User: My target is a molluscan U2A'/phosphoprotein 32 family A C-terminal domain-containing protein: MALTEAKSGARARWSLAYSNLAGPPVELTRKYGNIIEELDMSNNRVSDLRFLADFPKLNTLVVDHNAIHSHVKIPYMPGLHTIWLNHNSVKNLGIFLETLSKNCPNLRYLSLMNNEAAPSYFNGGTLQQYTEFRYLVISSLSKLEYLDFQPVTQQERREAEKAYSIKVKKKTSKGSIKKSSTENLS

My starting nanobody: QVQLQESGGGLVQPGGSLRLSCAASGFTSYYVVMYWVRQAPGEGREWVSVILLKYGSTYYADSVKGRFTIARDNVKNTLYLLMDSLKSDDTAVYYCAALEFDSPRGKAYFHWGQGTQVTVSS

Modelled complex:
């Protein structure tokens, strides 16, 4: 298949939505991996993101409606600043955010709507639980500008810092007194 | 240039229905997200519903899920919010908003409508 890409912009943006794929086809990756800047794989069966290493210019990834879990492997992607991950299977937010902050340090736009780790109508989430979710994400991703298509405000960043600075201090204090010894094993 | 014009607000009794409209034009970006956002007196802004124009995917705040519907008429370039089973705590100014992504440059452009008042009272 020759995609009609006389225009450089057309080759830089690709949609493989609704294609029952576990990852981008080898032919696409081989021919265009070095120039693709935006990749849409929404509504597929993606559960492994290690293929991103083949897309060095990628700045935007859309993987809505896939099978991405908390322990997903992500290669180092300093140029990736947009990820849409709505309708996936992220359950443990802490594990996921550790991977994301390490491997996508310049992330500016993230959406996690309709994941188990993000409070929603289906998991019984409250406004307080959603606020706590936002603060954890914001504190973990220092360059984030939008979460779930809503701006990250300076006030939210201040509140997130207070919430997670307090938690860090509590862990340190418990380390002195001891009981939950896992906080002191380092 | 992007233009967003809301209409359809008004006064309604609890349990009633309203349809808000937003005439939207001038988008130049490939990825556009449109919103209904509301603000009650003395409170911060709360997103209500989101539609991803490229894919038609829709998302709702838990407080309105099952009662509100976001929809787009591509022929008229109009975004709607169909609000059913209205409650007093739905009283707010409702804004149409849009976020355009210039993904290759990592930039976003946010556009905000003027707002339309919805009042739910007996």
């Amino acid at each position: 298949m020759a995609l009609t890409e006389a225009k450089s912009g057309a080759r830089a943006r690709w949609s493989l939505a609704y294609s029952n794929l576990a990852g981008p086809p080898v032919e696409l990756t081989r021919k265009y991996g070095n120039i693709i800047e935006e990749l849409d794989m929404s509504n597929n069966r993606v559960s492994d993101l290690r293929f991103l290493a083949d897309f060095p210019k990628l700045n935007t990834l859309v993987v809505d409606h896939n099978a991405i879990h908390s322990h997903v492997k992500i290669p180092y992607m300093p140029g990736l600043h947009t990820i849409w991950l709505n309708h996936n299977s992220v359950k443990n937010l802490g594990i996921f955010l550790e991977t994301l902050s390490k491997n996508c340090p310049n992330l500016r736009y993230l959406s996690l709507m309709n994941n188990e780790a993000a409070p929603s109508y289906f998991n019984g989430g409250t406004l307080q639980q959603y606020t706590e979710f936002r603060y954890l994400v914001i504190s973990s991703l220092s360059k984030l500008e939008y979460l779930d298509f809503q701006p990250v405000t300076q006030q939210e960043r201040r509140e997130a810092e207070k919430a997670y600075s307090i938690k860090v201090k509590k862990k340190t204090s418990k380390g002195s007194i001891k009981k939950s010894s896992t906080e002191n094993l380092s | 240039q992007v233009q967003l014009q809301e209409s359809g607000g008004g006064l309604v009794q609890p349990g009633g229905s309203l349809r808000l409209s937003c005439a939207a034009s001038g988008f130049t970006s490939y990825y556009v997200v449109m919103y209904w956002v509301r603000q009650a007196p003395g409170e911060g802004r709360e997103w209500v519903s989101v539609i991803l124009l490229k894919y038609g995917s829709t998302y709702y705040a838990d407080s309105v899920k099952g009662r509100f519907t976001i929809a787009r008429d591509n022929v008229k370039n109009t975004l709607y919010l169909l609000m059913d089973s209205l409650k007093s705590d739905d009283t707010a100014v409702y804004y149409c908003a849009a976020l355009e992504f210039d993904s290759p440059r990592g930039k976003a452009y946010f556009h905000w409508g003027q707002g339309t008042q919805v009042t739910v009272s007996s």

How does it sit?

Expert: Binder Tyr31, Val33, Leu52 and Phe101 gather around target Trp84, with Val33 and Leu52 also reaching target Phe149. CDR3 extends to target Glu38, Arg108, Tyr109 and Tyr146. Numbering is sequential along each chain, without an antibody scheme. All structures and binding outcomes here are computed, not measured.

User: Call the best design so far the baseline. Y30E+V33L replaces binder Tyr30, against target Arg13, and binder Val33, against target Trp84 and Phe149. Is this variant worse at binding?

Expert: Yes, it's predicted to be worse. No reliable pose emerges, and neither mutation can be blamed alone.

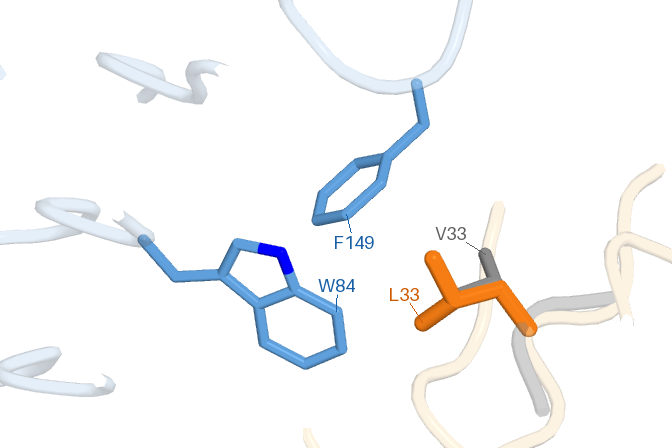
V33L overlaid on the baseline pose, with the old side chain gray, the new one orange, and target Trp84 and Phe149 blue. Throughout, dashed lines are the polar contacts of just the one model drawn; the text goes by what most predictions agree on, which may be fewer bonds.

User: In CDR3, Phe110 only grazes target Tyr146. Assess whether F110Q damages binding.

Expert: It doesn't; predicted binding improves greatly, making this the baseline. Gln110 just brushes target Tyr146 and Pro151, so contacts don't explain the gain. A polar amide may suit this peripheral position better than a hydrophobic ring.

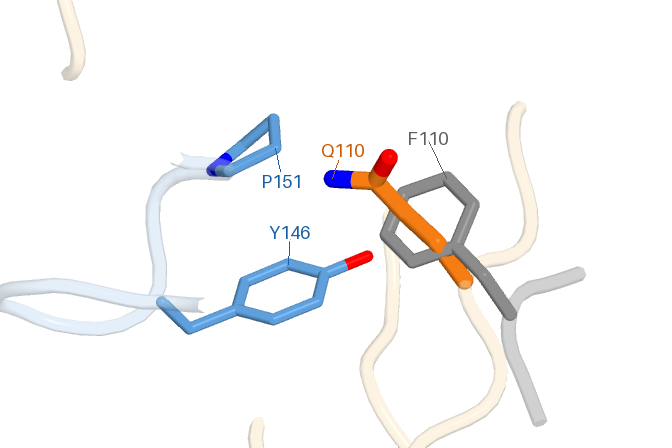
F110Q near target Tyr146 and Pro151.

User: Y30N+F101L changes the CDR1 tyrosine on target Arg13 and the CDR3 phenylalanine on target Trp84, Tyr109 and Phe149. Is it a stronger binder?

Expert: No, it's predicted to be far weaker, with no dependable pose. Losing two rings probably removes broad packing surfaces, though their effects can't be separated.

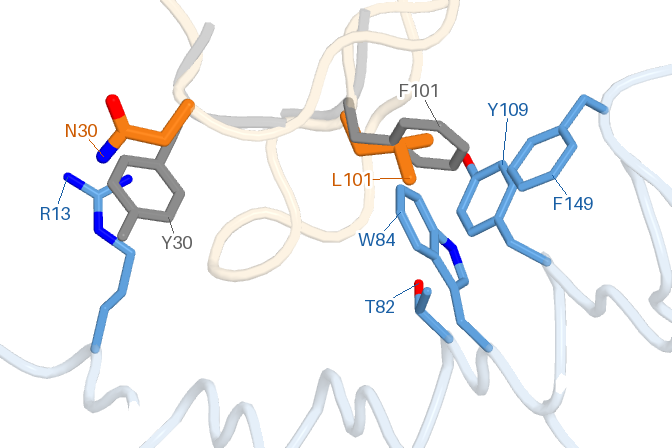
Y30N+F101L with target Arg13, Trp84, Tyr109 and Phe149.

User: F101E+P104N replaces that same phenylalanine and binder Pro104, which skims target Glu38 and Asn59. Is it stronger or weaker than the baseline?

Expert: Much weaker in the prediction, and its placement is uncertain. A carboxylate would plausibly suit the aromatic patch poorly, while losing proline could loosen CDR3.

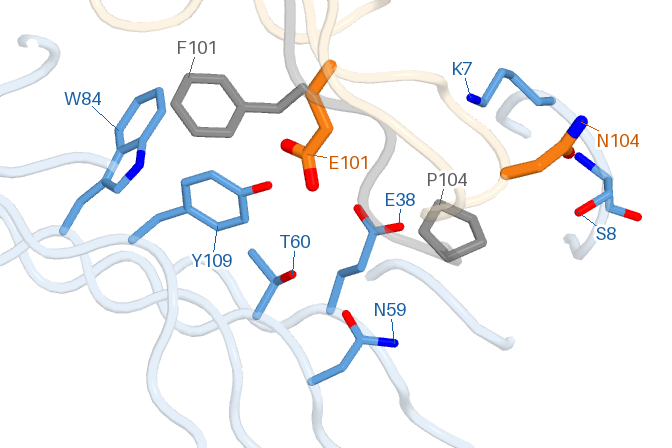
F101E+P104N overlaid on the baseline pose, near target Glu38, Asn59, Trp84 and Tyr109.

User: V33I adds one carbon to the CDR1 valine facing target Trp84 and Phe149. Is it worse at binding?

Expert: Yes, far worse as modelled. Isoleucine reaches both rings, but the binder's pose shifts, suggesting too little room for the extra carbon.

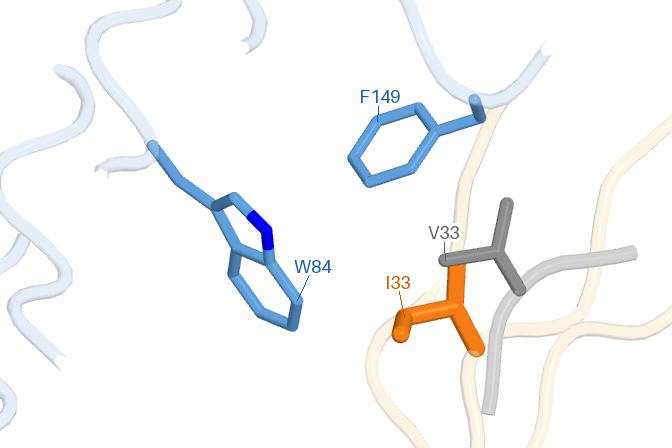
V33I against target Trp84 and Phe149.

User: Next along CDR1, Met34 makes no consistent target contact. Does M34L damage binding?

Expert: It doesn't; predicted binding is about the same, and the baseline stays. Leucine also makes no lasting contact, which probably explains the tolerance. Elsewhere, binder Ala61 meets target Tyr121 without evident benefit.

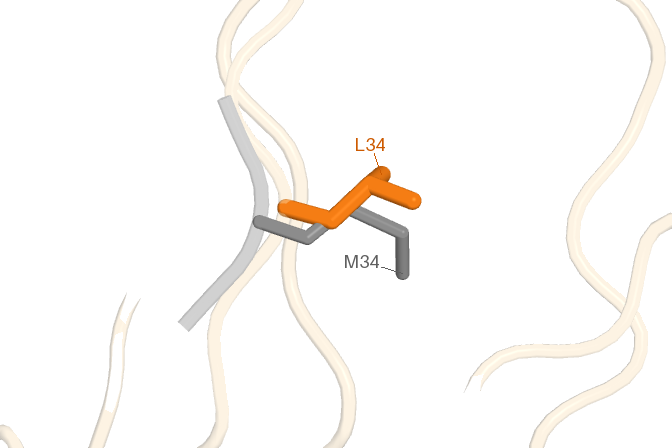
M34L, with no target residue close enough to draw.

User: Tyr31 in CDR1 rests on target Val62 and Trp84. Is Y31I a stronger binder?

Expert: No, it's expected to be much weaker, and no convincing pose forms. Isoleucine is hydrophobic, but probably lacks the reach and flat face needed here.

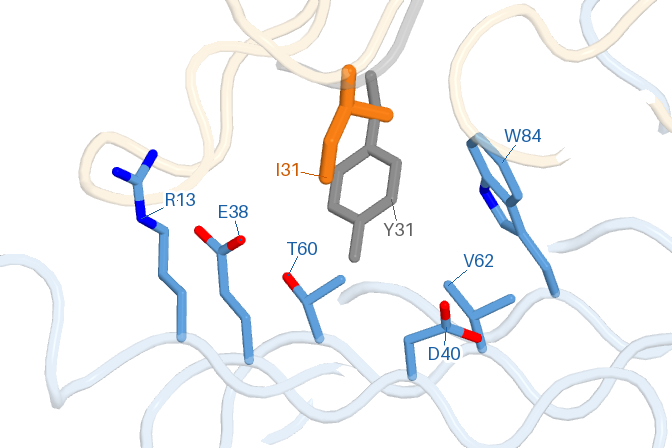
Y31I near target Glu38, Asp40, Val62 and Trp84.

User: Leu99 in CDR3 lies against target Tyr146 and Phe149. Which better describes L99I, stronger or weaker?

Expert: Far weaker, by prediction. Isoleucine keeps both partners, binder Ala108 gains target Tyr146, and binder Trp47 loses target Pro151. Those changes hardly explain so large a drop; branching nearer the backbone may spoil the fit.

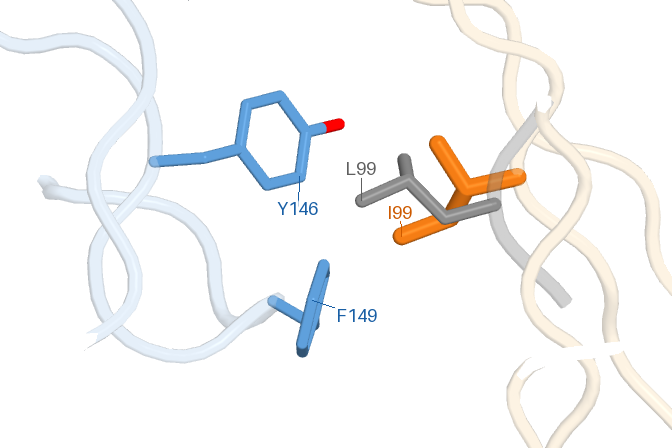
L99I beside target Tyr146 and Phe149.

User: V33F puts a ring where the binder's valine meets target Trp84 and Phe149. Is it worse than the baseline?

Expert: Yes, computed binding is far worse, with no trustworthy pose. As with isoleucine, crowding is the likely cause, which also fits the decline of the variant containing V33L.

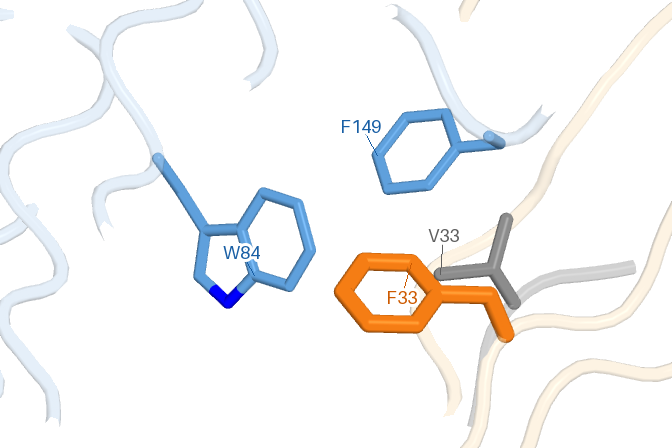
V33F with target Trp84 and Phe149.

User: In CDR2, Tyr55 hydrogen-bonds to target Asp40 and touches target Val62, while binder Tyr59 covers target Asn86, His87, Met113 and Asn114. Assess whether Y55S+Y59F damages binding.

Expert: It doesn't; predicted binding improves, and both mutations enter the baseline. Ser55 has no persistent contact, while Phe59 keeps its partners and adds target Phe122. Binder Tyr35 and Ala61 gain target Phe149 and Tyr121, respectively. Dropping the hydroxyl at 59 may favor nonpolar packing, but either mutation could be responsible.

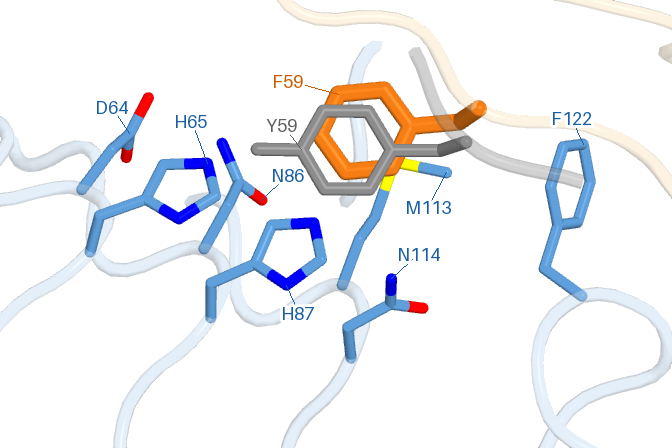
Y59F among target Asn86, His87, Met113, Asn114 and Phe122.

User: Ser103 in CDR3 touches target Glu38 and hydrogen-bonds to target Thr60 and, through its backbone, His81. Is S103T a stronger binder?

Expert: Yes, it's predicted to be stronger and becomes the baseline. Threonine hydrogen-bonds to Glu38, rests against Thr60 and keeps the His81 bond. Its methyl may add packing while orienting the hydroxyl. Elsewhere, binder Asp62 trades target Phe122 for Gly124, and binder Tyr31 leaves target Thr60.

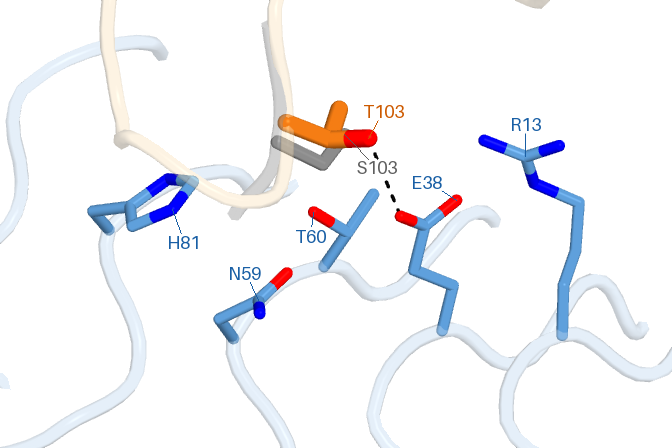
S103T near target Glu38, Thr60 and His81.

User: Y30F removes the hydroxyl from the CDR1 tyrosine lying on target Arg13. Stronger or weaker?

Expert: Much weaker, as computed. The ring still meets Arg13, but binder Trp47 and Asp62 lose target Pro151 and Gly124, respectively. The hydroxyl seems to matter, although the contacts don't show why.

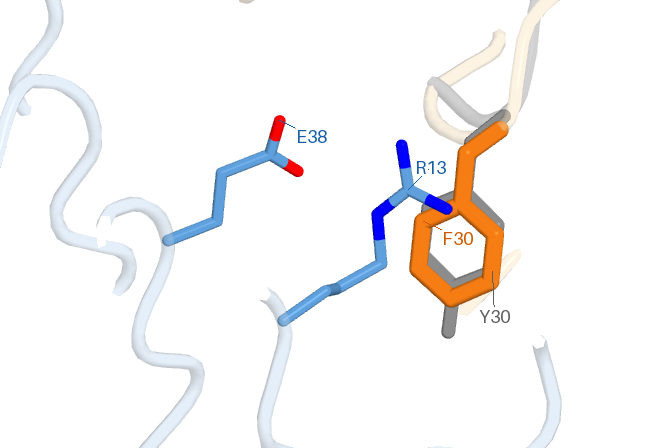
Y30F beside target Arg13 and Glu38.

User: Y30V swaps that same tyrosine on target Arg13 for valine. Is it worse at binding?

Expert: Yes, predicted binding is far worse, and the pose is unresolved. Valine has neither ring nor hydroxyl, and this position appears to need the whole tyrosine.

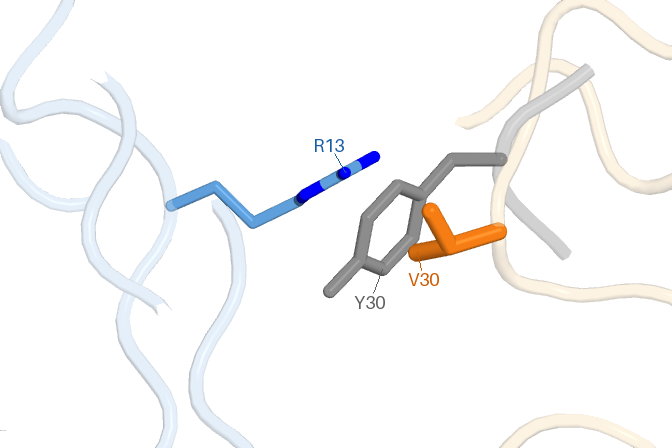
Y30V next to target Arg13.

User: The backbone of Gly106 in CDR3 hydrogen-bonds to target Arg108 and Tyr109. Does G106L damage binding?

Expert: It does; modelled binding suffers. Leucine keeps both bonds and adds packing against target His81 and Arg108. However, binder Thr103 loses its backbone bond to His81, and binder Trp47 and Asp62 lose target Pro151 and Gly124. The added bulk may displace the loop.

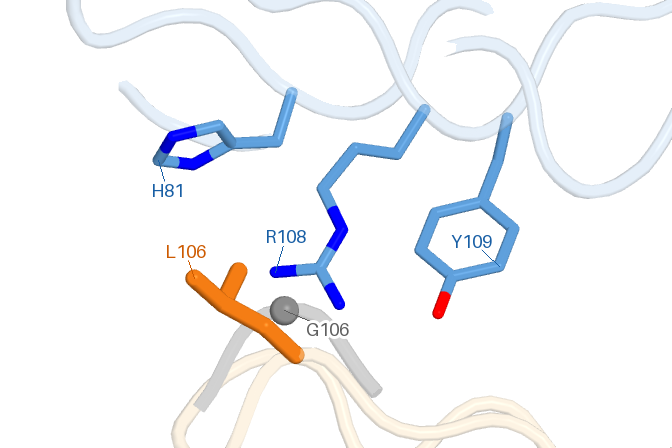
G106L with target His81, Arg108 and Tyr109.

User: Nearby, binder Ala108 sits against target Tyr109 and makes a backbone hydrogen bond to it. Is A108V a stronger binder?

Expert: No, it's predicted to be weaker. Valine touches target Tyr109 and Tyr146, but the hydrogen bond disappears. Its branched side chain may push the backbone out of bonding position.

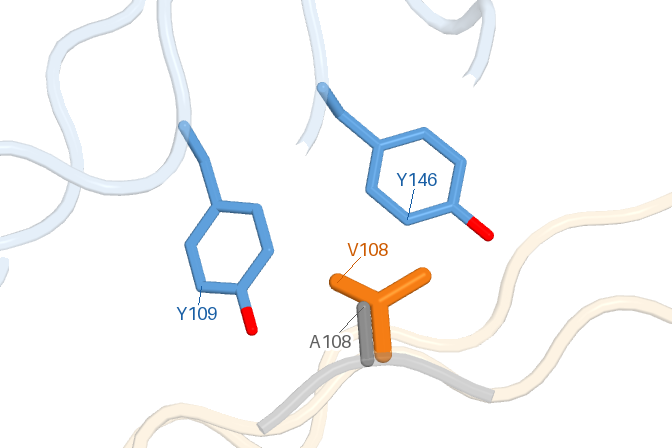
A108V against target Tyr109 and Tyr146.

User: Lys54 in CDR2 has no stable target contact. Which better describes K54N, stronger or weaker?

Expert: Stronger in the prediction, so it becomes the baseline. Asn54 hydrogen-bonds to target Asp40, and binder Tyr31 gains target Glu38, Asp40 and Thr60. A short amide is probably easier to position here than a flexible lysine. Binder Trp47 and Asp62 again lose target Pro151 and Gly124, so those losses alone are unlikely to explain the earlier declines.

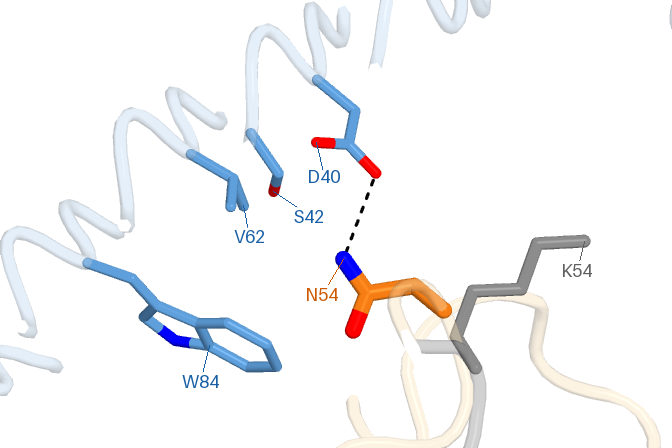
K54N near target Asp40, Ser42, Val62 and Trp84.

User: Binder Ser55 now makes a backbone hydrogen bond to target Tyr18, and binder Phe59 covers target Asn86, His87, Met113, Asn114 and Phe122. Is S55D+F59P worse than the baseline?

Expert: Yes, it's predicted to be far worse, with no reliable placement. Proline removes the aromatic surface and may distort the backbone, while aspartate could repel target Asp40. Their separate effects are unknown.

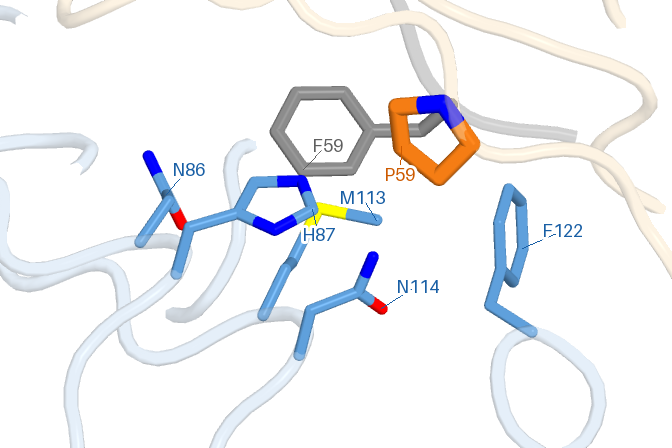
F59P overlaid on the baseline pose, among target Asn86, His87, Met113, Asn114 and Phe122.

User: Which variant ranks highest overall?

Expert: The one carrying K54N+Y55S+Y59F+S103T+F110Q, predicted to bind far better than the start, with a confidently modelled interface.

Its sequence: QVQLQESGGGLVQPGGSLRLSCAASGFTSYYVVMYWVRQAPGEGREWVSVILLNSGSTFYADSVKGRFTIARDNVKNTLYLLMDSLKSDDTAVYYCAALEFDTPRGKAYQHWGQGTQVTVSS

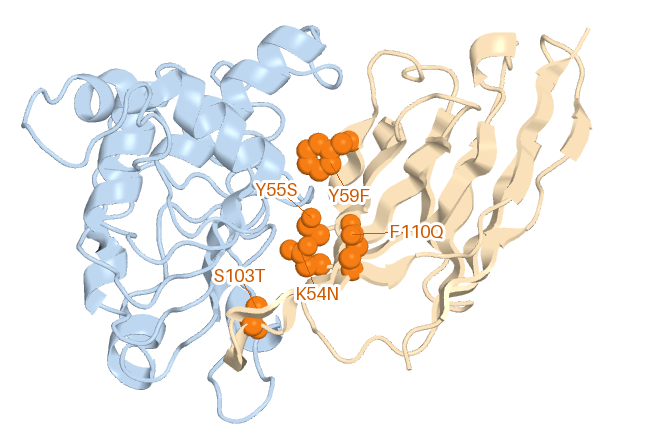
The final complex, with the target pale blue, the binder pale orange, and side chains that differ from the start as orange spheres.

User: What does this target want from a binder?

Expert: The predictions favor closely fitted hydrophobic side chains over target Trp84, Tyr109, Tyr146 and Phe149. The binder supplies aromatic Tyr31 and Phe101, compact Val33, and leucines at 52 and 99. Beside that patch, they favor tyrosine at binder position 30 against target Arg13, and probably a ring at 59 over target His87, Met113 and Phe122.

For the target's acidic residues, they favor short, neutral hydrogen-bond partners: binder Asn54 for Asp40 and binder Thr103 for Glu38. Small Gly106 and Ala108 suit the stretch where the CDR3 backbone bonds to the target, and glutamine outranks phenylalanine at binder position 110.

They disfavor enlarging binder positions 33, 106 or 108, moving the branch at 99, or replacing the tyrosines at 30 and 31. Losing the ring at 59 or 101 also looks costly, though that evidence comes only from paired mutations.